# A nanobody against a DUF1249 domain-containing protein

The target is a DUF1249 domain-containing protein from a Gammaproteobacteria bacterium.

Target sequence: MDLYEANYINMRLLLPALDQLQGDCVSRVNGCLDLHIRVIEKSPYTSTLNLTYVFTDGNRGQYEPDLYVRVYHDARQAEVVSGLLHGQRHVKRCSRSLEGSWKLNRFLYKWLRYCLRRGHKVHATTH

Starting nanobody, numbered sequentially along the chain: EVQLVESGGGVVQPGGSLRLSCVASRIAVRDYNMAWYRQTPGNQRDWLATITSNGLTFYADSVKGRFTVSRDNAKNTVYLQMNSLRPEDTALYYCRDRGYGYWGQGTLVTVSS

The predicted pose of the binder on its target:
Amino acid sequence: MDLYEANYINMRLLLPALDQLQGDCVSRVNGCLDLHIRVIEKSPYTSTLNLTYVFTDGNRGQYEPDLYVRVYHDARQAEVVSGLLHGQRHVKRCSRSLEGSWKLNRFLYKWLRYCLRRGHKVHATTH
Amino acid sequence: EVQLVESGGGVVQPGGSLRLSCVASRIAVRDYNMAWYRQTPGNQRDWLATITSNGLTFYADSVKGRFTVSRDNAKNTVYLQMNSLRPEDTALYYCRDRGYGYWGQGTLVTVSS
Repeated sequence: MDLYEANYINMRLLLPALDQLQGDCVSRVNGCLDLHIRVIEKSPYTSTLNLTYVFTDGNRGQYEPDLYVRVYHDARQAEVVSGLLHGQRHVKRCSRSLEGSWKLNRFLYKWLRYCLRRGHKVHATTH
Repeated sequence: EVQLVESGGGVVQPGGSLRLSCVASRIAVRDYNMAWYRQTPGNQRDWLATITSNGLTFYADSVKGRFTVSRDNAKNTVYLQMNSLRPEDTALYYCRDRGYGYWGQGTLVTVSS
């Protein structure tokens, strides 16, 4: 299973109702940072989402990691199209180079596995 | 400390246009995801648009096709071009750097006939 297929599977495990999600969602697990998800765009074959932790420090909040993930439903793949890993000494951006893009997608994989292991999951919102 | 200063708000008739500016200090806007939000009284700040560090743009459905986010790296400024304004666009508009999480003080847009 390649990295992009693994990221797709993990995104679907995190967001089992992705097809019905709209707007902002938060997954909260005791003892863990809140995982914030925003549906950015949807089309018949793709969805684009923002995934981040939000650190609130009194009068401000930081987004870290701050990843934009595109999910290709027909290809069953997911990739980071833009990413910031703040809190390291250097801002890491989604690179056009294969190596840079692969590193961000490896980070997404590890991060999604961590979130899933800690019990993060976004359920469909009911009224 | 990062400082973001919004400007360009004002009173405009429905169907009109405004361009908002957000001038940043102590960060380079090209290196961060920069976003626009708006807030009406009694409500949370609503996300409107993002320009990412690698230049991709994303929009909320409510403004897609009417608003355009852009930046001028030389002036360290992010813009929000707002066209076809509607009364429901009346709000306090904020710029935000998503790296350090600073907000500007906001600029008021009023759309009324």

All structures and effects described here are predicted by modelling, and none has been checked by experiment.

## T52L

The binder's T52, in CDR2, rests against Y68 and S82 on the target's strands. With leucine there, the candidate ranks worse than its parent, the best design so far, and cannot be placed reliably on the target. Leucine is longer and has no hydroxyl, so the site may call for something small and partly polar.

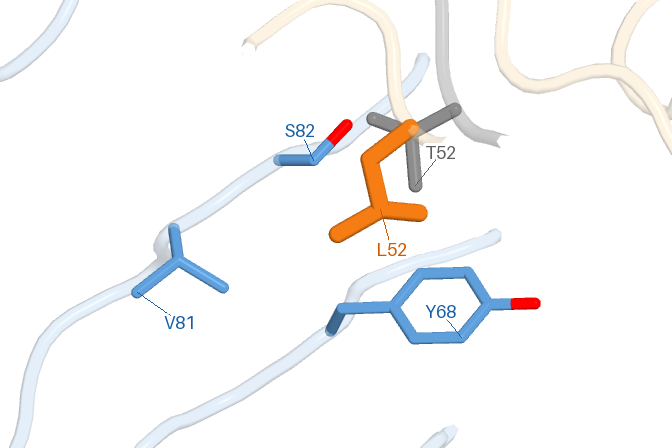
T52L beside target Y68, V81 and S82, with the old side chain in gray, the new one in orange and the target's residues in blue. These views use one predicted model apiece and draw its polar contacts as dashes; the description keeps to bonds found in a majority of the models.

## R30L/F58I

R30 in CDR1 lies near the target's like-charged R93, while F58 in CDR2 lies against target I40, T48 and Y68. The modelled interaction gets weaker, and the pose becomes uncertain. Losing the broad phenyl ring may outweigh any relief of charge repulsion, although the changes cannot be judged separately.

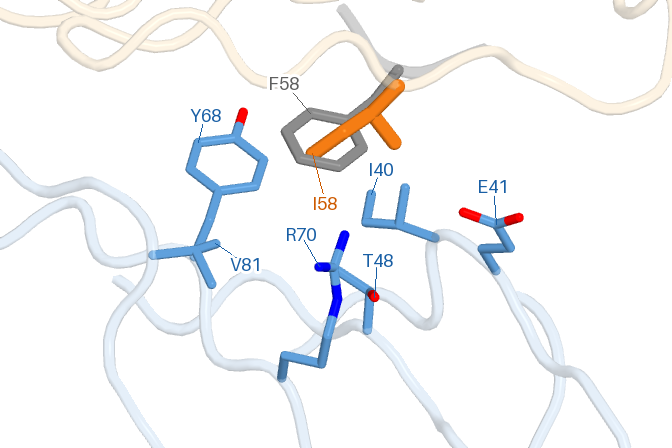
F58I among target I40, T48 and Y68.

## N54F/F58W

N54 in CDR2 hydrogen-bonds to the target's S82 and V81 backbone, and F58 covers the target patch around I40. This candidate ranks worse, with no dependable pose. Phenylalanine cannot make the asparagine's side-chain bonds, and tryptophan may be too large for the patch; either could be responsible.

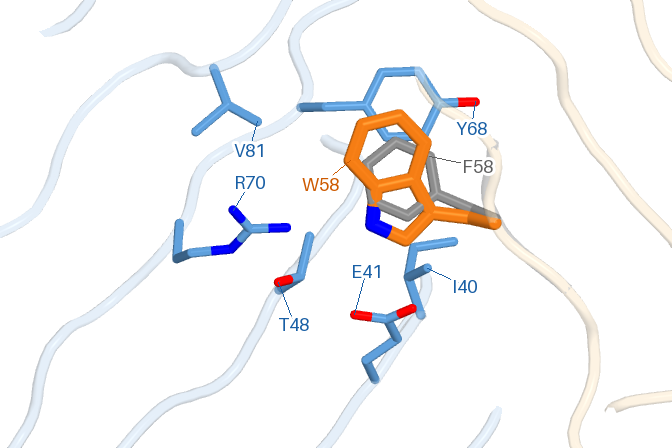
F58W laid onto the parent's pose, near target I40, T48 and Y68.

## T52L/G99Y

The change at T52, next to target Y68 and S82, is now paired with one at G99 in CDR3, which only grazes target Q62, Y63 and H86. Again the ranking is worse and the placement unreliable. T52L is unfavorable alone, so all that can be said of the tyrosine is that it does not rescue it.

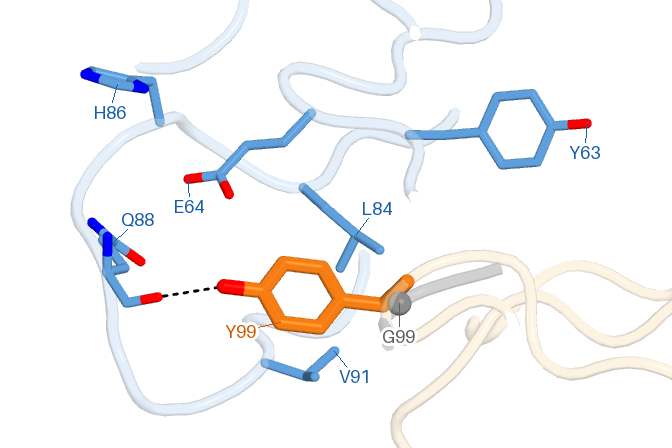
G99Y near target Y63, L84 and H86.

## R96Y

R96 in CDR3 hydrogen-bonds to the target's G61 backbone and to Y63, against which it also lies. The modelled interaction gets much stronger, and this candidate becomes the parent.

Y96 keeps the bond to G61 and the contact with Y63, though not the hydrogen bond to Y63. The binder's framework residue W103 gains a bond to the backbone of target N59. A rigid, neutral ring probably suits this strand better than a flexible cation, particularly with the target's R60 close by.

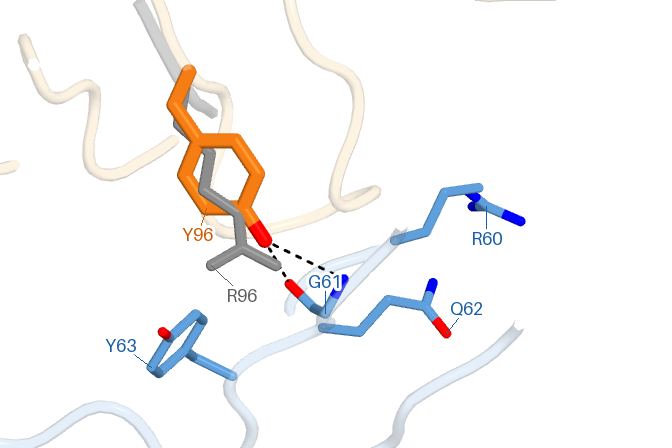
R96Y beside target R60, G61, Q62 and Y63.

## S53W/N54D

In CDR2, S53 touches target L84, and N54 bonds to target S82 and the V81 backbone. The pair ranks better and is carried forward.

W53 hydrogen-bonds to the target's G83 backbone and spreads over L84 and R93. D54 keeps only the bond to S82, and the binder's R98 now sits near the target's like-charged R38. The indole plausibly helps by combining a large surface with a hydrogen-bond donor, and the aspartate may suit the basic surroundings, but neither change is isolated.

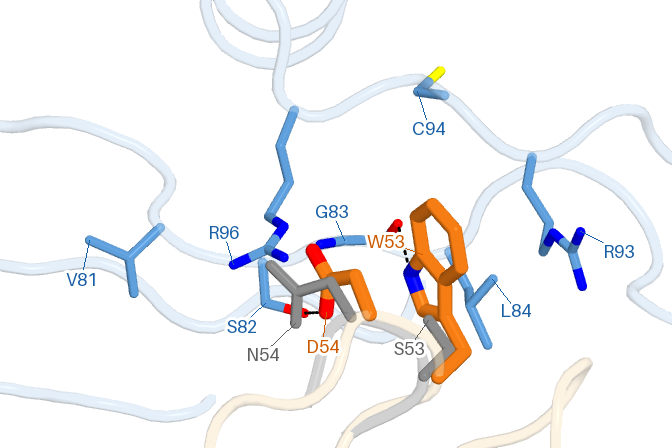
S53W and N54D near target S82, G83, L84 and R93.

## T52I/D54E

T52 contacts target Y68 and S82, and D54 hydrogen-bonds to the same serine. The candidate ranks far worse, and its position on the target is in doubt. Isoleucine keeps threonine's branching and glutamate keeps aspartate's charge, but both are larger, which suggests that this turn has little spare room.

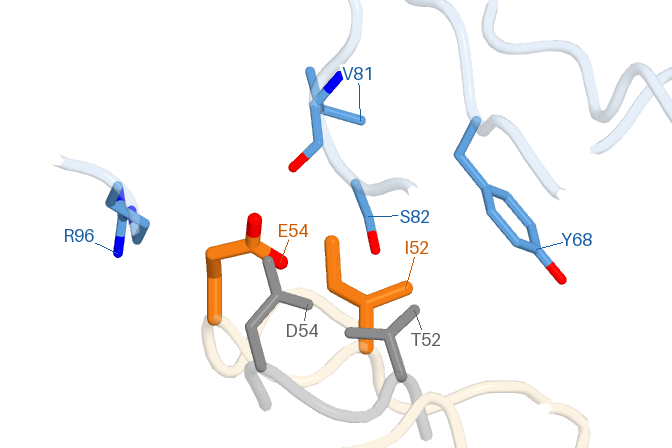
T52I and D54E near target Y68, V81 and S82.

## W53F/D54Q

W53 bonds to the target's G83 backbone and covers L84 and R93, while D54 bonds to target S82. The modelled interaction is weaker.

F53 retains only L84. Q54 bonds to both S82 and the G83 backbone, and the binder's L56 and Y100 pick up contacts with target S82 and Q88, respectively. These additions apparently do not make up for the lost indole, the lost negative charge, or both.

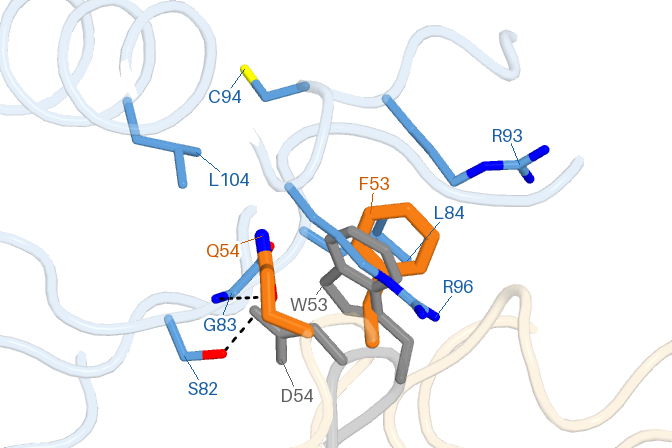
W53F and D54Q near target S82, G83, L84 and R93.

## R98E

R98 in CDR3 forms a salt bridge with target D66, hydrogen-bonds to N50, and meets Y63 through both side chain and backbone. It also lies close to the target's positive R38. Reversing its charge ranks far worse and leaves no credible pose. Glutamate might suit R38, but it would face D66 with a like charge, and the salt bridge seems to matter much more.

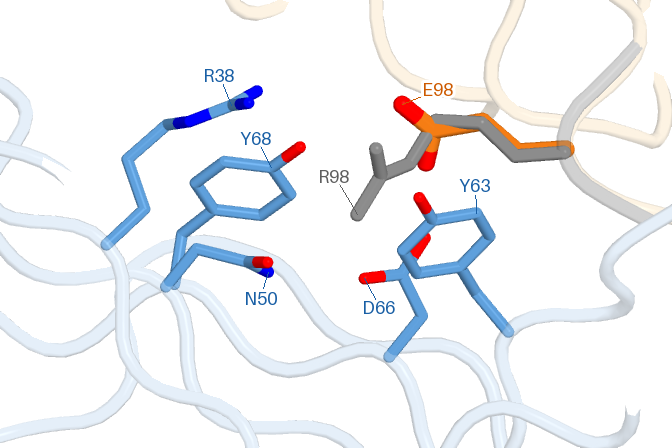
R98E laid onto the parent's pose, among target R38, N50, Y63 and D66.

## R98W/Y100W

R98 engages target N50, Y63 and D66, whereas Y100, also in CDR3, only brushes target R60 and Q62. With tryptophan at both, the modelled interaction gets much weaker and the pose is unsettled. An indole cannot replace the salt bridge, which makes R98W the likelier cause, though Y100W may contribute.

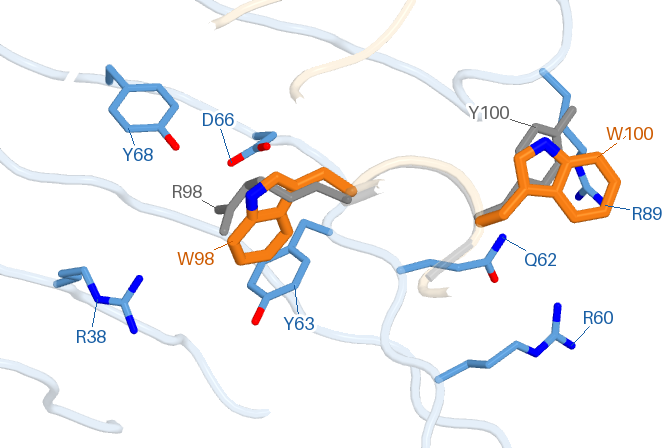
R98W and Y100W laid onto the parent's pose, near target R60, Q62, Y63 and D66.

## Y96R

Y96 bonds to the target's G61 backbone and lies against Y63. Restoring the original arginine ranks worse. R96 regains its hydrogen bond to Y63, but the binder's G99 loses a backbone bond to target Q62. Tyrosine is thus preferred with either version of CDR2, perhaps because it seats CDR3 better along the strand.

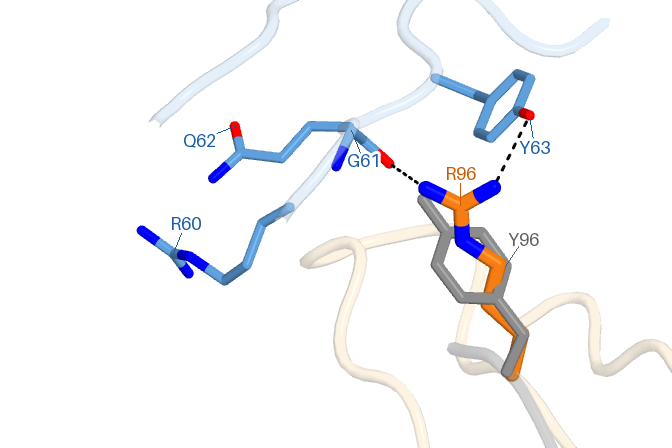
Y96R beside target G61, Q62 and Y63.

## W53V/R98E

This candidate alters both W53, which meets target G83, L84 and R93, and R98, the partner of target D66. It ranks far worse and has no trustworthy placement. R98E alone is enough to do this, so the cost of the smaller side chain at 53 cannot be read from the result.

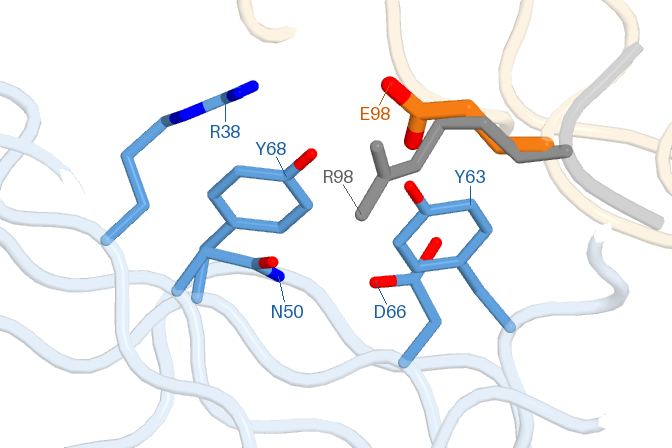
R98E laid onto the parent's pose, near target N50, Y63 and D66.

## D54M

D54 hydrogen-bonds to target S82. Methionine in its place makes the modelled interaction much weaker, and the pose is no longer well defined. As a lone change, it shows that position 54 matters. A long nonpolar chain gives up both the hydrogen bond and the charge, and it may also disturb the CDR2 turn.

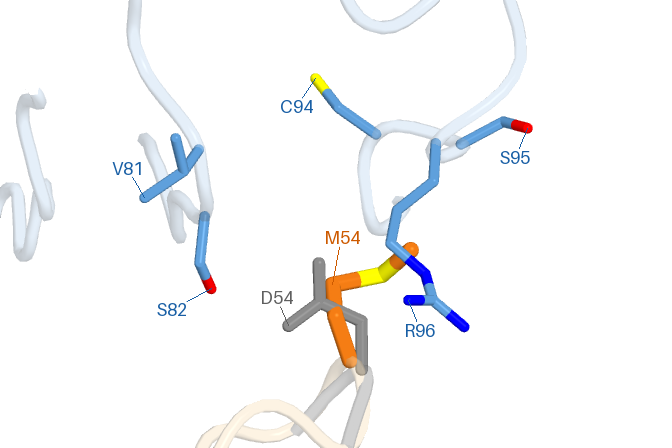
D54M laid onto the parent's pose, near target V81, S82 and R96.

## Y32Q/L56W

Y32 in CDR1 makes only glancing contact with target L84 and R89, and L56 in CDR2 rests on target V81. The candidate ranks better and becomes the parent.

W56 lies over both V81 and S82 and hydrogen-bonds to the V81 backbone, while the binder's W53 gains contact with S95 in a target helix. Q32 stays at the margin, just reaching L84. The contacts point to W56 as the main contributor, although the changes are only seen together.

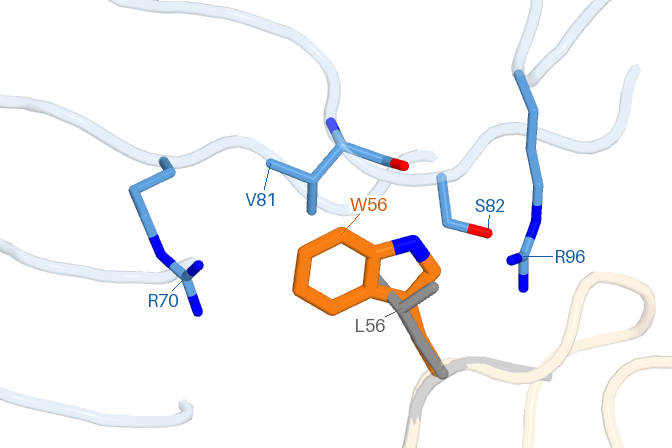
L56W near target R70, V81 and S82.

## F58Y/Y102N

F58 sits against target I40, T48 and Y68, and Y102 in CDR3 leans on target R60. The ranking is far worse.

Y58 keeps I40 and Y68 but loses T48, and N102 replaces the ring contact with a hydrogen bond to R60. The binder's D31 gains a salt bridge with target R93, yet W53 loses target V91 and S95, and W56 loses target S82. The binder appears to shift, and the new polar bonds seem a poor exchange for close-fitting aromatic surfaces.

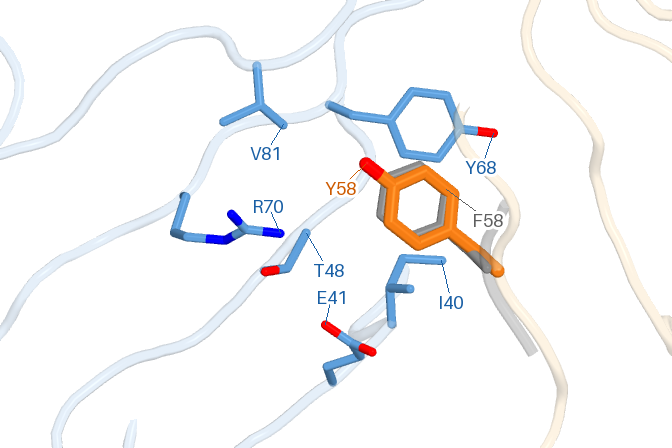
F58Y among target I40, T48 and Y68.

## R98V

R98 still ties CDR3 to target N50, Y63 and D66, with R38 nearby. Valine ranks far worse, and the model finds no convincing pose. It removes the repulsion from R38 without introducing a negative charge, so the result suggests that arginine's own reach and bonding are what the site needs.

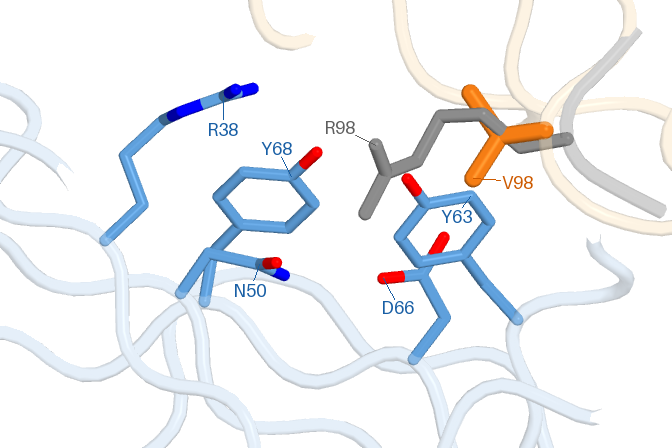
R98V laid onto the parent's pose, among target R38, N50, Y63 and D66.

## N33G/F58L

N33 in CDR1 hydrogen-bonds to target D66, and F58 covers target I40, T48 and Y68. The modelled interaction becomes much weaker, with the placement uncertain. Glycine has no side chain to offer D66, and leucine lacks the flat face of a ring. Either loss could account for the result.

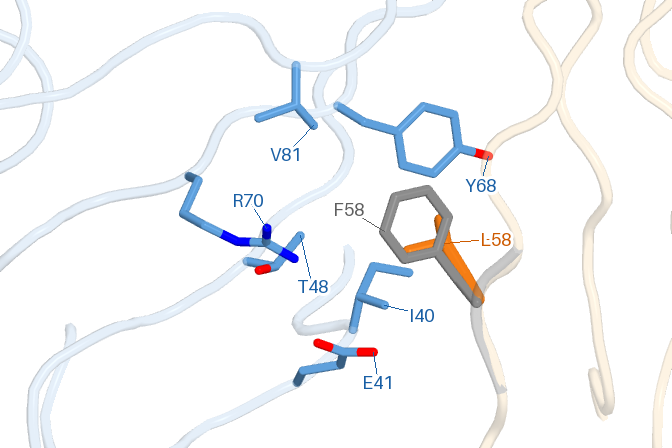
F58L laid onto the parent's pose, near target I40, T48 and Y68.

## D54T/Y96D

D54 bonds to target S82, while Y96 meets the target's G61 backbone and Y63. This combination ranks far worse and yields no reliable pose. Threonine brings a different shape and no charge to the CDR2 turn, and aspartate is probably too short to stand in for the tyrosine. Their separate costs are unknown.

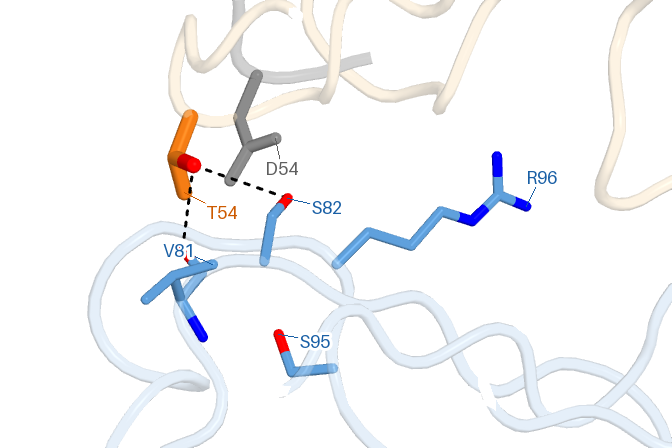
D54T near target V81, S82 and R96.

## Y100H/G101E

Both CDR3 residues touch the target only lightly, Y100 at R60, Q62 and R89, and G101 at R60, G61 and Q62. The candidate ranks far worse.

H100 makes no lasting contact. E101 lies against R60 and G61 and bonds to the R60 backbone, but the binder's Y102, W103 and W53 lose their hold on target R60, N59 and V91, respectively. A side chain at 101 may displace its neighbors, though the histidine could share the blame.

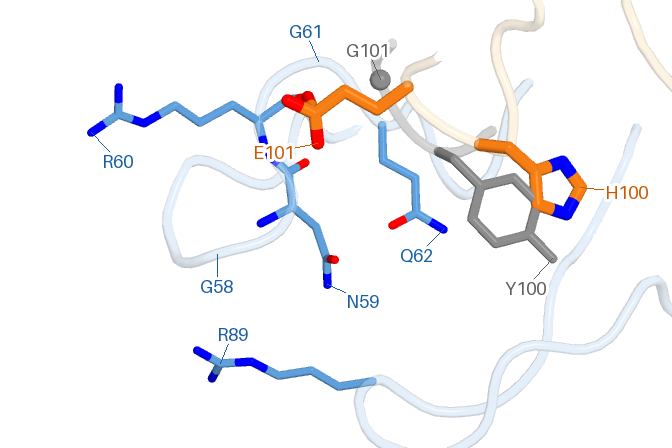
Y100H and G101E near target N59, R60, G61 and Q62.

## The final design

The best design overall carries Y32Q/S53W/N54D/L56W/R96Y. It ranks far better than the start, and its interface is predicted with confidence.

Final sequence: EVQLVESGGGVVQPGGSLRLSCVASRIAVRDQNMAWYRQTPGNQRDWLATITWDGWTFYADSVKGRFTVSRDNAKNTVYLQMNSLRPEDTALYYCYDRGYGYWGQGTLVTVSS

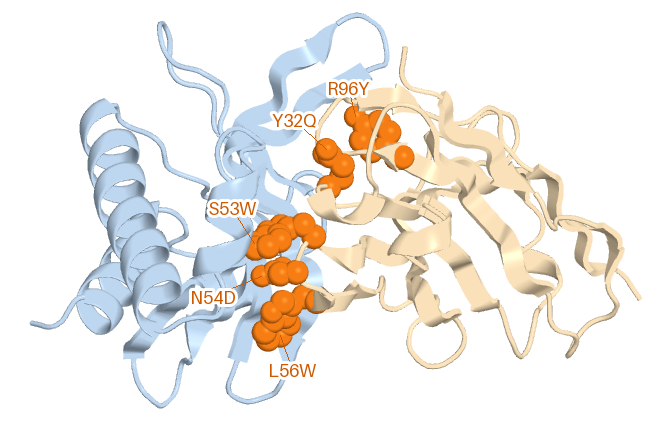
The whole final complex, with the target in pale blue, the binder in pale orange and the side chains that differ from the start as orange spheres.

## What the target wants from a binder

The predictions favor a binder that holds the target's strands with both CDR3 and CDR2. In CDR3, position 98 needs arginine, which reaches target D66, N50 and Y63 and is worth keeping despite the nearby R38. Tyrosine is preferred at 96, against target G61 and Y63. The binder's G99, Y102 and framework W103 follow the same stretch of target from N59 to Q62, and N33 in CDR1 also bonds to target D66.

In CDR2, the favored pattern mixes short polar residues with large rings. T52 and D54 hydrogen-bond to target S82. Tryptophans at 53 and 56 bond to the target backbone at G83 and V81 while covering the adjacent surface, with W53 extending to helical V91, K92 and S95. F58 and framework W47 cover the patch around target I40; every candidate that replaces F58 ranks worse, though each carries another change. At the rim, the binder's D31 and K64 form salt bridges with target K92 and E41.

The predictions argue against replacing R98, enlarging T52, putting a nonpolar side chain at 54, or giving up rings that already fit. They also counsel caution with lightly touching CDR3 residues, since a new hydrogen bond or salt bridge can come at the price of established contacts elsewhere.